# Nanobody substitutions against a luciferase-like monooxygenase

The target, a luciferase-like monooxygenase from an unclassified Curtobacterium: MTDTSTRVASPIRVPDPDLATAVHEPGGIAGIADRIRRTDADTVVLGADRFVQEHADGPRVDPTSAALALGRALPAHRFLIAVAPTRDHPYNVARRVLSLDHVLGGRVGLLVGAHDPGAHDPAADDERSHDPAEFARVVRGLWATWPFDSIVGDRSTGVFADTDRVRPLDHDGGPGGYRVRGPLTTPSRPGGSPVLAVWDDVDLPDADLRLSAATPVLPADAAQPGPATTA

The starting nanobody: QLQLVESGGGLVQAGGSMRLSCAASGTSDVLIMGWHRQAPGKQRELVARILGEYIKYDDSVKGRFTISRDNTKNTVYLQMNSLKVEDTAVYYCAAEALESETYEDDMDYWGQGTQVTVSS

Predicted structure:
Amino acid sequence: MTDTSTRVASPIRVPDPDLATAVHEPGGIAGIADRIRRTDADTVVLGADRFVQEHADGPRVDPTSAALALGRALPAHRFLIAVAPTRDHPYNVARRVLSLDHVLGGRVGLLVGAHDPGAHDPAADDERSHDPAEFARVVRGLWATWPFDSIVGDRSTGVFADTDRVRPLDHDGGPGGYRVRGPLTTPSRPGGSPVLAVWDDVDLPDADLRLSAATPVLPADAAQPGPATTA
Amino acid sequence: QLQLVESGGGLVQAGGSMRLSCAASGTSDVLIMGWHRQAPGKQRELVARILGEYIKYDDSVKGRFTISRDNTKNTVYLQMNSLKVEDTAVYYCAAEALESETYEDDMDYWGQGTQVTVSS
Repeated sequence: MTDTSTRVASPIRVPDPDLATAVHEPGGIAGIADRIRRTDADTVVLGADRFVQEHADGPRVDPTSAALALGRALPAHRFLIAVAPTRDHPYNVARRVLSLDHVLGGRVGLLVGAHDPGAHDPAADDERSHDPAEFARVVRGLWATWPFDSIVGDRSTGVFADTDRVRPLDHDGGPGGYRVRGPLTTPSRPGGSPVLAVWDDVDLPDADLRLSAATPVLPADAAQPGPATTA
Repeated sequence: QLQLVESGGGLVQAGGSMRLSCAASGTSDVLIMGWHRQAPGKQRELVARILGEYIKYDDSVKGRFTISRDNTKNTVYLQMNSLKVEDTAVYYCAAEALESETYEDDMDYWGQGTQVTVSS
């Protein structure tokens, strides 16, 4: 029986300006990690400012790079990497998130949102699908092209992989949709595929988690107290 | 950007052992590291690669070669035991960076290569 009480996510969003400071300043990762440890959050959401219109002109940081650094500093936390399907092909996203999940021991997932207002690129908009639910389904399908349970260690026969279960994802979304074959070249981890979360503007009922702008934001550091005058 | 520097190649008798090392330095985060080899007149082929705890070997080297990685030094090693004349090749360190946009299983960065020669 799966212990469902351990699956409750307590997510916290890290603002992109804070991520920019963390990755560019000496000691920045340690500082953000300390701030996160002072919360009750168990799941760190990186890059979700890209889904919020008020932050369209703000800095952008690649959340996968930040997740790698923070994941090493915060070994008990999980991470969600925010992506909107405006620039990234789902094959590349699936591969990158799965690789990061391997490196961080099963603690990385994907957060798909519908829009990234700050990623205005007319050429990219003209050339790519914008359907976030299809994007998420393709990514999840790619993670399934080489499931871990297709690796069989059978000493009596010498068979160590069931190659009949490693198959391409032949996805064809039609006009305006994605066309993706797979397979990925790396299997999912023994604990299963990465978590697939969606922002509240994405219609994917079987997503693992649903997040929104109501998701708490990492508090700023408290100001240092002034000199003790009441001592 | 990433630079890969191999060391450890040379001449060894068949049945012998050799260890290759490759250190990655630069500003890129490295997810996958591994080894490929190219024998004279042949195409470059995968030998081994490592991603977290996941390791893949070419069938021709399973049981004889072991890949390992020291993440604190960003260094990958290839321990080659029970060497055969057929293992003679230039061995290349390869890495995939976090920012990679390759569509297939291509590596982003390659070392200069180190010669391994196995004599009978």

Numbering runs sequentially along each chain, without an antibody scheme, and residues belong to the binder unless marked as the target's.

The site centred on a helical stretch containing target R95, R96, S99 and H102. In CDR3, E96 formed a salt bridge with target R95, while backbone groups hydrogen-bonded to both arginines. In CDR2, L51 and Y54 lay against target H102, and in CDR1, D29 reached target S65 and L68. All structures and binding effects here are computed estimates that would need testing by experiment.

## E to F at position 96, E to S at 101, D to E at 105

Benchmarked against the starting design, this variant ranked lower for predicted binding. It could not be placed reliably on the target. Phenylalanine cannot reproduce E96's salt bridge to target R95, a plausible cost, although the three substitutions were not separated.

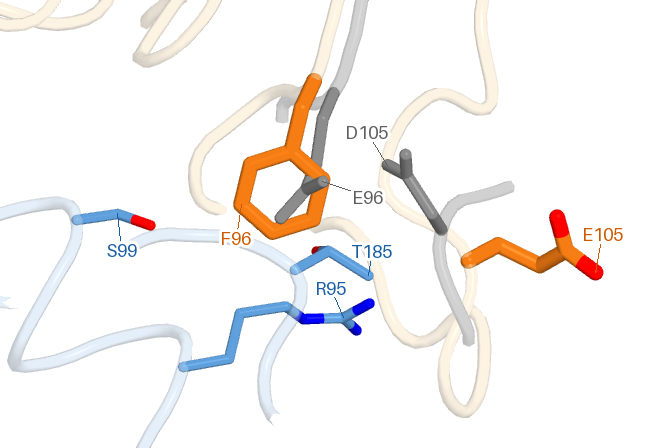
Substitutions E to F at 96 and D to E at 105 near target R95, S99 and T185, with old side chains gray, new ones orange and target residues blue. In every panel, a dashed line is a polar contact in that particular model; a bond that most other predictions lack is treated as absent in the text.

## I to Q at position 32

Incorporating glutamine was predicted to boost affinity, and this variant became the running best. Neither side chain held a steady target contact, so the effect was probably indirect. L31 gained packing against target V103, and R49 and E96 gained hydrogen bonds to target T186 and S99, respectively. S100 lost its backbone bond to target R95.

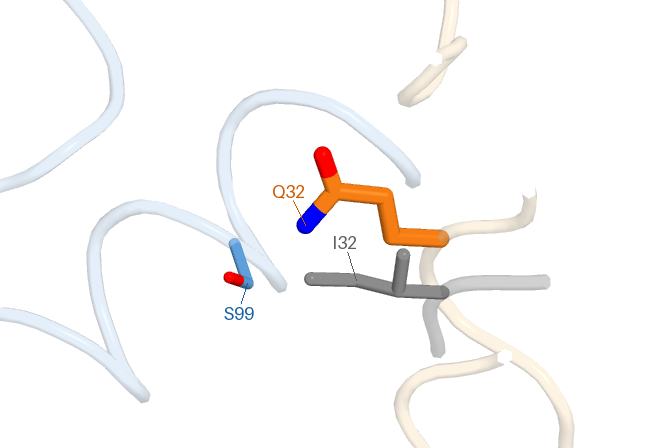
I to Q at 32, with target S99.

## E to R at position 101, M to F at 107

The prediction for this pair was essentially unchanged binding, and it was not kept. Position 101 only grazed the target with either residue, and 107 made no lasting contact. New contacts from L31 and D105 brought no evident benefit.

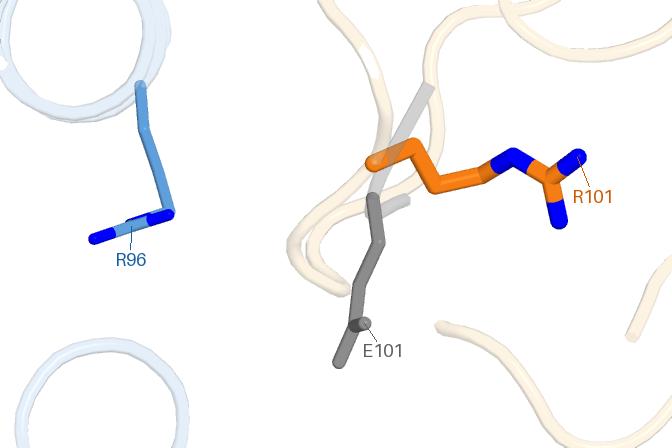
E to R at 101, with target R96.

## Y to L at position 54, E to R at 101, D to S at 106

Against the running best, this variant ranked far lower for predicted binding. Y54 had rested on target H102, T186 and P187, whereas E101 and D106 were peripheral. With no dependable model of the new complex, the loss could not be assigned to one substitution.

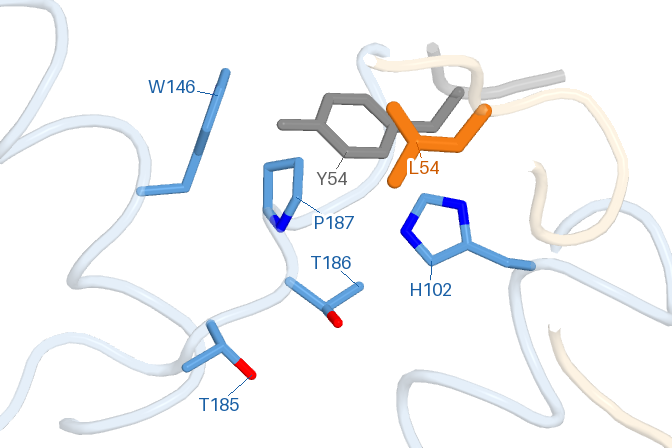
Y to L at 54, with target H102, T186 and P187.

## Y to L at position 54

Introducing leucine alone was predicted to reduce affinity, so tyrosine stayed. The smaller side chain still met target H102 and P187 but no longer reached T186. L31 and L98 also lost packing against target V103 and L100, respectively. These losses may have outweighed a new salt bridge from D108 to target R95.

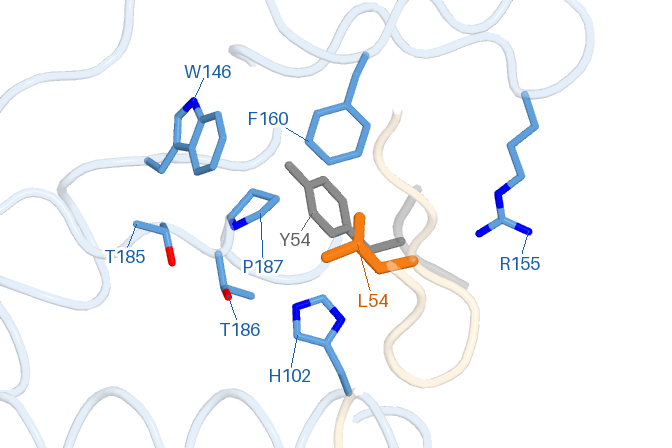
Y to L at 54, with target H102, W146, T186 and P187.

## D to W at position 29, L to I at 31, E to Q at 96

The computed call was much weaker binding, and no trustworthy pose emerged. Glutamine removed the charge that paired with target R95, while tryptophan added bulk near target L68 and isoleucine changed the shape facing target V103. Any of these could have contributed.

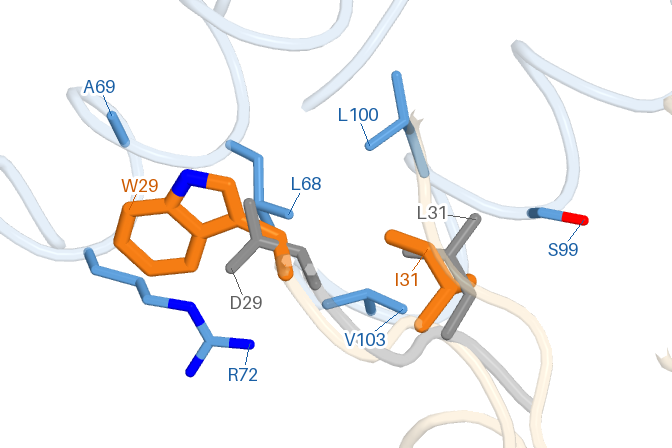
D to W at 29 and L to I at 31, with target L68, L100 and V103.

## T to Y at position 102

The tyrosine variant ranked about level with the running best for predicted binding and was set aside. Its ring lay against target Y91 and N92, and its backbone hydrogen bond moved from target R95 to N92. D106 gained a backbone bond to target R95, but Y103 lost contact with target H89, suggesting an even trade.

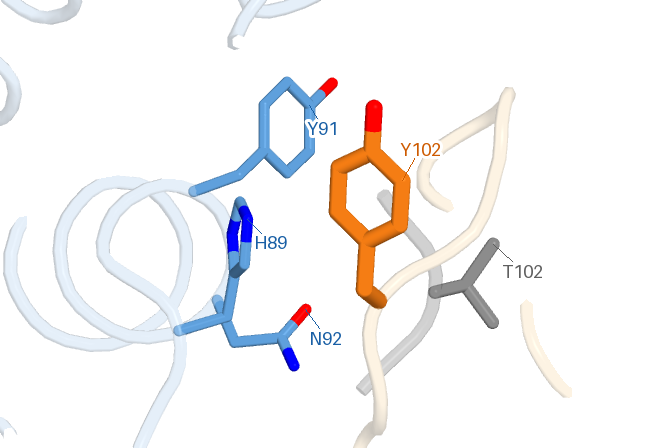
T to Y at 102, with the old binder overlaid on the new pose beside target H89, Y91 and N92.

## D to T at position 105

Incorporating threonine was not expected to alter affinity appreciably, and aspartate stayed. Both residues merely brushed target R95, which may explain the tolerance, although S100 lost a hydrogen bond to that arginine.

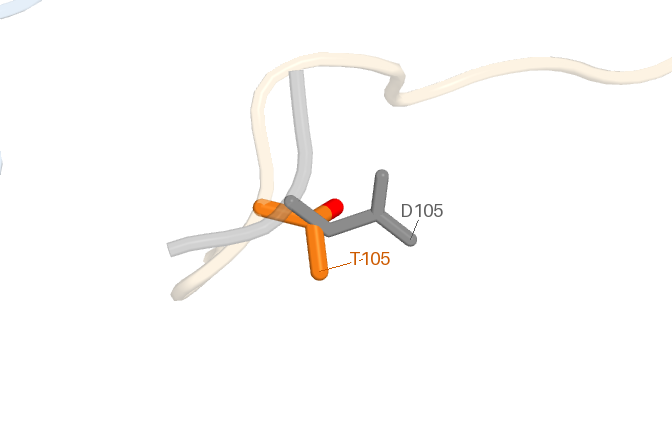
D to T at 105, with no target residue close enough to draw.

## G to Q at position 52, E to V at 104, D to Y at 106

The prediction here was sharply reduced binding, with no reliable placement. All three original residues had only skimmed the target, so their contacts did not explain the loss. Replacing glycine can restrict a loop's shape, but that possibility was not isolated.

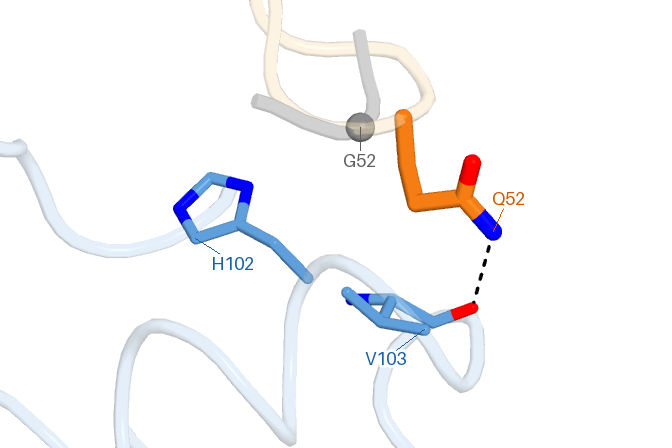
G to Q at 52, with target H102 and V103.

## L to S at position 51, K to L at 56, D to Y at 105

Compared with the running best, this variant ranked far lower for modelled binding, and its pose was uncertain. L51 had sat against target S99 and H102, and K56 against target W146. Small, polar serine may have left a gap, although the other substitutions could also have mattered.

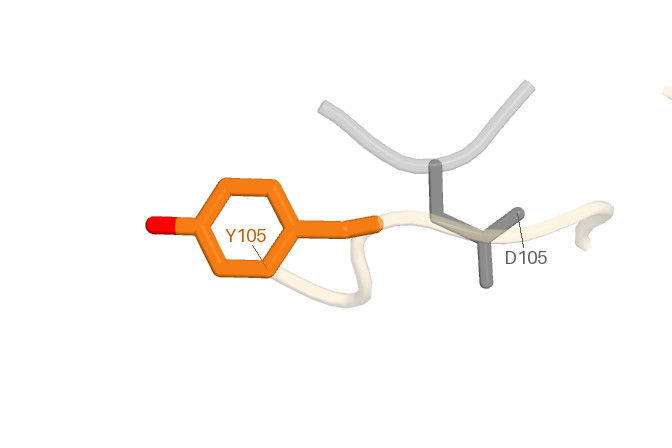
D to Y at 105, with the variant overlaid on the earlier pose and no target residue near enough to draw.

## L to K at position 51

Lysine alone was predicted to reduce affinity greatly, leaving no convincing pose. Leucine's compact, nonpolar side chain probably suited the surface at target S99 and H102, where a longer, charged one would be costly to bury.

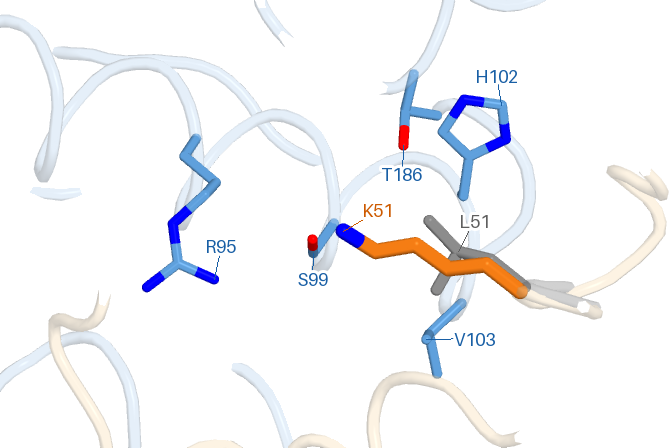
L to K at 51, overlaid on the earlier pose beside target R95, S99 and H102.

## L to Q at position 51, T to E at 102, Y to Q at 103

The computed verdict was much poorer binding, with no well-defined complex. The variant made position 51 polar and removed the ring that had met target H89, Y91 and N92. Lost packing was a reasonable explanation, though the new charge at 102 might have contributed.

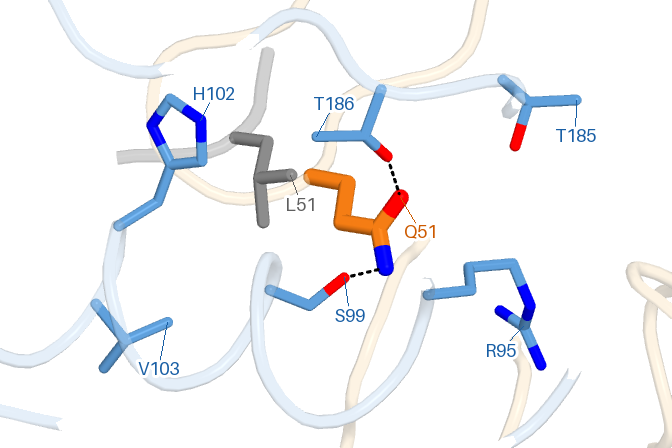
L to Q at 51, with target S99, H102 and V103.

## E to D at position 99, S to G at 100, E to R at 101

Benchmarked against the running best, this variant ranked higher for predicted binding, and all three substitutions were carried forward. R101 formed a salt bridge with target D88, despite lying near the like-charged target R96. D99 had no steady contact, and G100 gave up serine's hydrogen bonds. L31 shifted from target V103 to S99 and L100.

Arginine at 101 had made no such bridge when paired with phenylalanine at 107. Its new neighbours, including flexible glycine, may have let it reach target D88, but no single substitution could be credited.

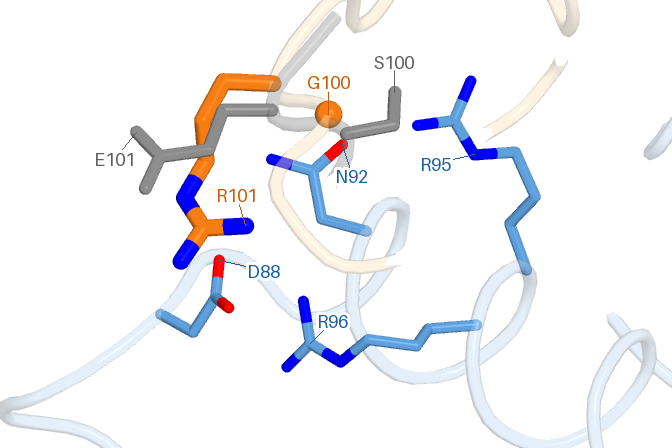
S to G at 100 and E to R at 101, with target D88, R95 and R96.

## D to T at position 29, L to Y at 51

Incorporating this pair was predicted to cut affinity severely, and the binder could not be positioned with confidence. Tyrosine may have been too bulky against target S99 and H102, although the change beside target L68 at position 29 confounded that reading.

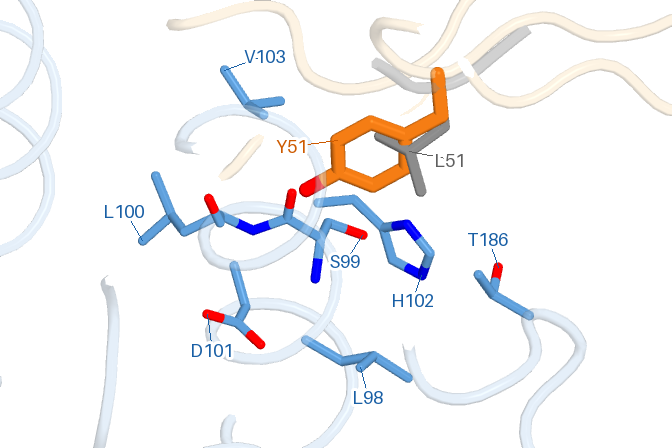
L to Y at 51, overlaid on the earlier pose beside target S99, H102 and V103.

## K to D at position 56, D to S at 106

The predicted call was enhanced binding, making this the running best. K56 had no steady contact by then, and D56 only brushed target F160. S106 gave up aspartate's hydrogen bond and packing with target T185, while Y54 lost its packing against target T186. These contacts did not explain the improvement.

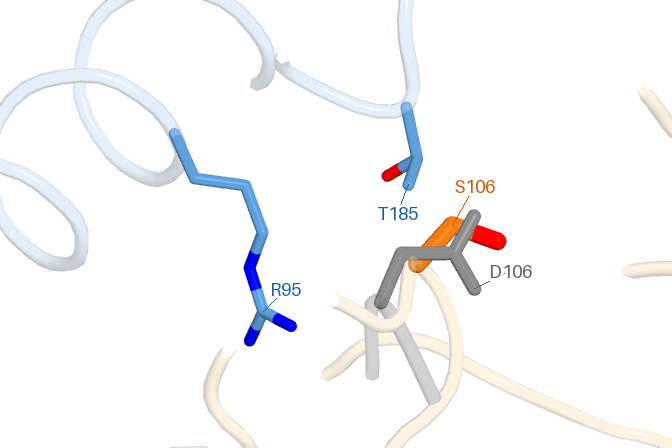
D to S at 106, with target R95 and T185.

## L to Y at position 31

The tyrosine variant ranked far below the running best for predicted binding. It kept contact with target L100 and V103 but lost S99, and E96 stopped packing against target R95. The larger ring probably fitted the helix poorly and disturbed nearby contacts.

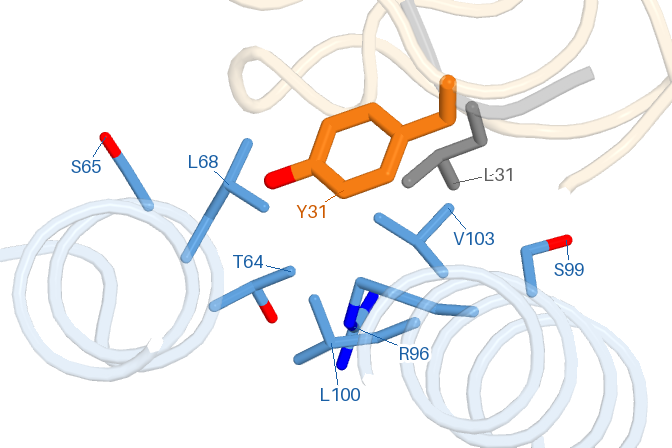
L to Y at 31, with target S99, L100 and V103.

## Y to L at position 54, in the updated design

Introducing leucine was now predicted to leave affinity about the same, and tyrosine was retained. Both residues met target H102 and P187, and G100 gained a backbone bond to target R96. Tyrosine had already lost its packing against target T186, which may explain why leucine no longer carried a cost.

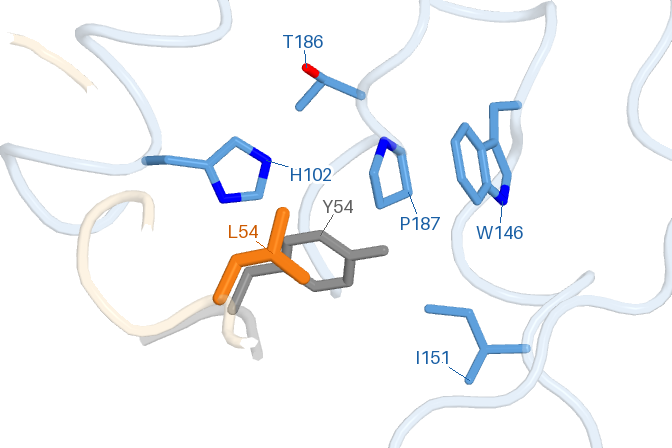
Y to L at 54, with target H102, T186 and P187.

## The final design and what the target favored

The overall best design: QLQLVESGGGLVQAGGSMRLSCAASGTSDVLQMGWHRQAPGKQRELVARILGEYIDYDDSVKGRFTISRDNTKNTVYLQMNSLKVEDTAVYYCAAEALDGRTYEDSMDYWGQGTQVTVSS

It ranked far above the start for predicted binding, carrying I to Q at position 32, K to D at 56, E to D at 99, S to G at 100, E to R at 101 and D to S at 106.

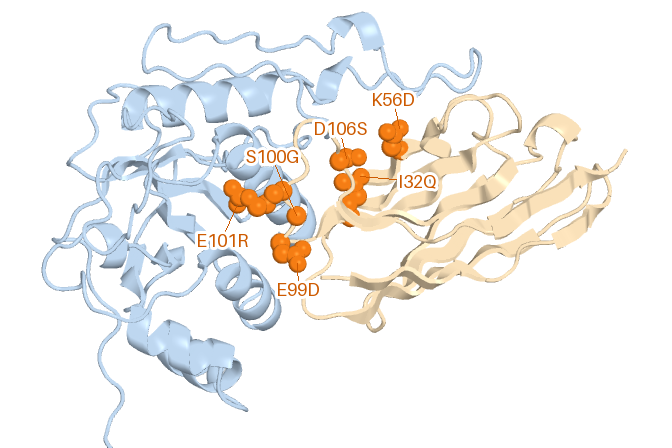
The final complex, with the target pale blue, the binder pale orange and side chains that differ from the start as orange spheres.

The predictions favored acidic and backbone partners for the target's arginines. E96 and D108 formed salt bridges with target R95, which also bonded to the backbones of T102 and D105, while L98 packed against target T64, S65 and R96. Around this core, R49 bonded to the backbone of target T185 and Y103 lay against target Y91. Positive charge at 101 found target D88 when accompanied by D99 and G100.

They also favored medium-sized nonpolar side chains along target S99 to V103, supplied by L31 and L51. Tyrosine was the safer choice at 54, since leucine matched it in only one setting. Q32 and the D56 and S106 pair were preferred despite little direct contact. The clearest changes to avoid were lysine at 51 and tyrosine at 31. Every other replacement of L51, and both removals of the charge at 96, also fared poorly in the predictions, although these were tried only in combinations.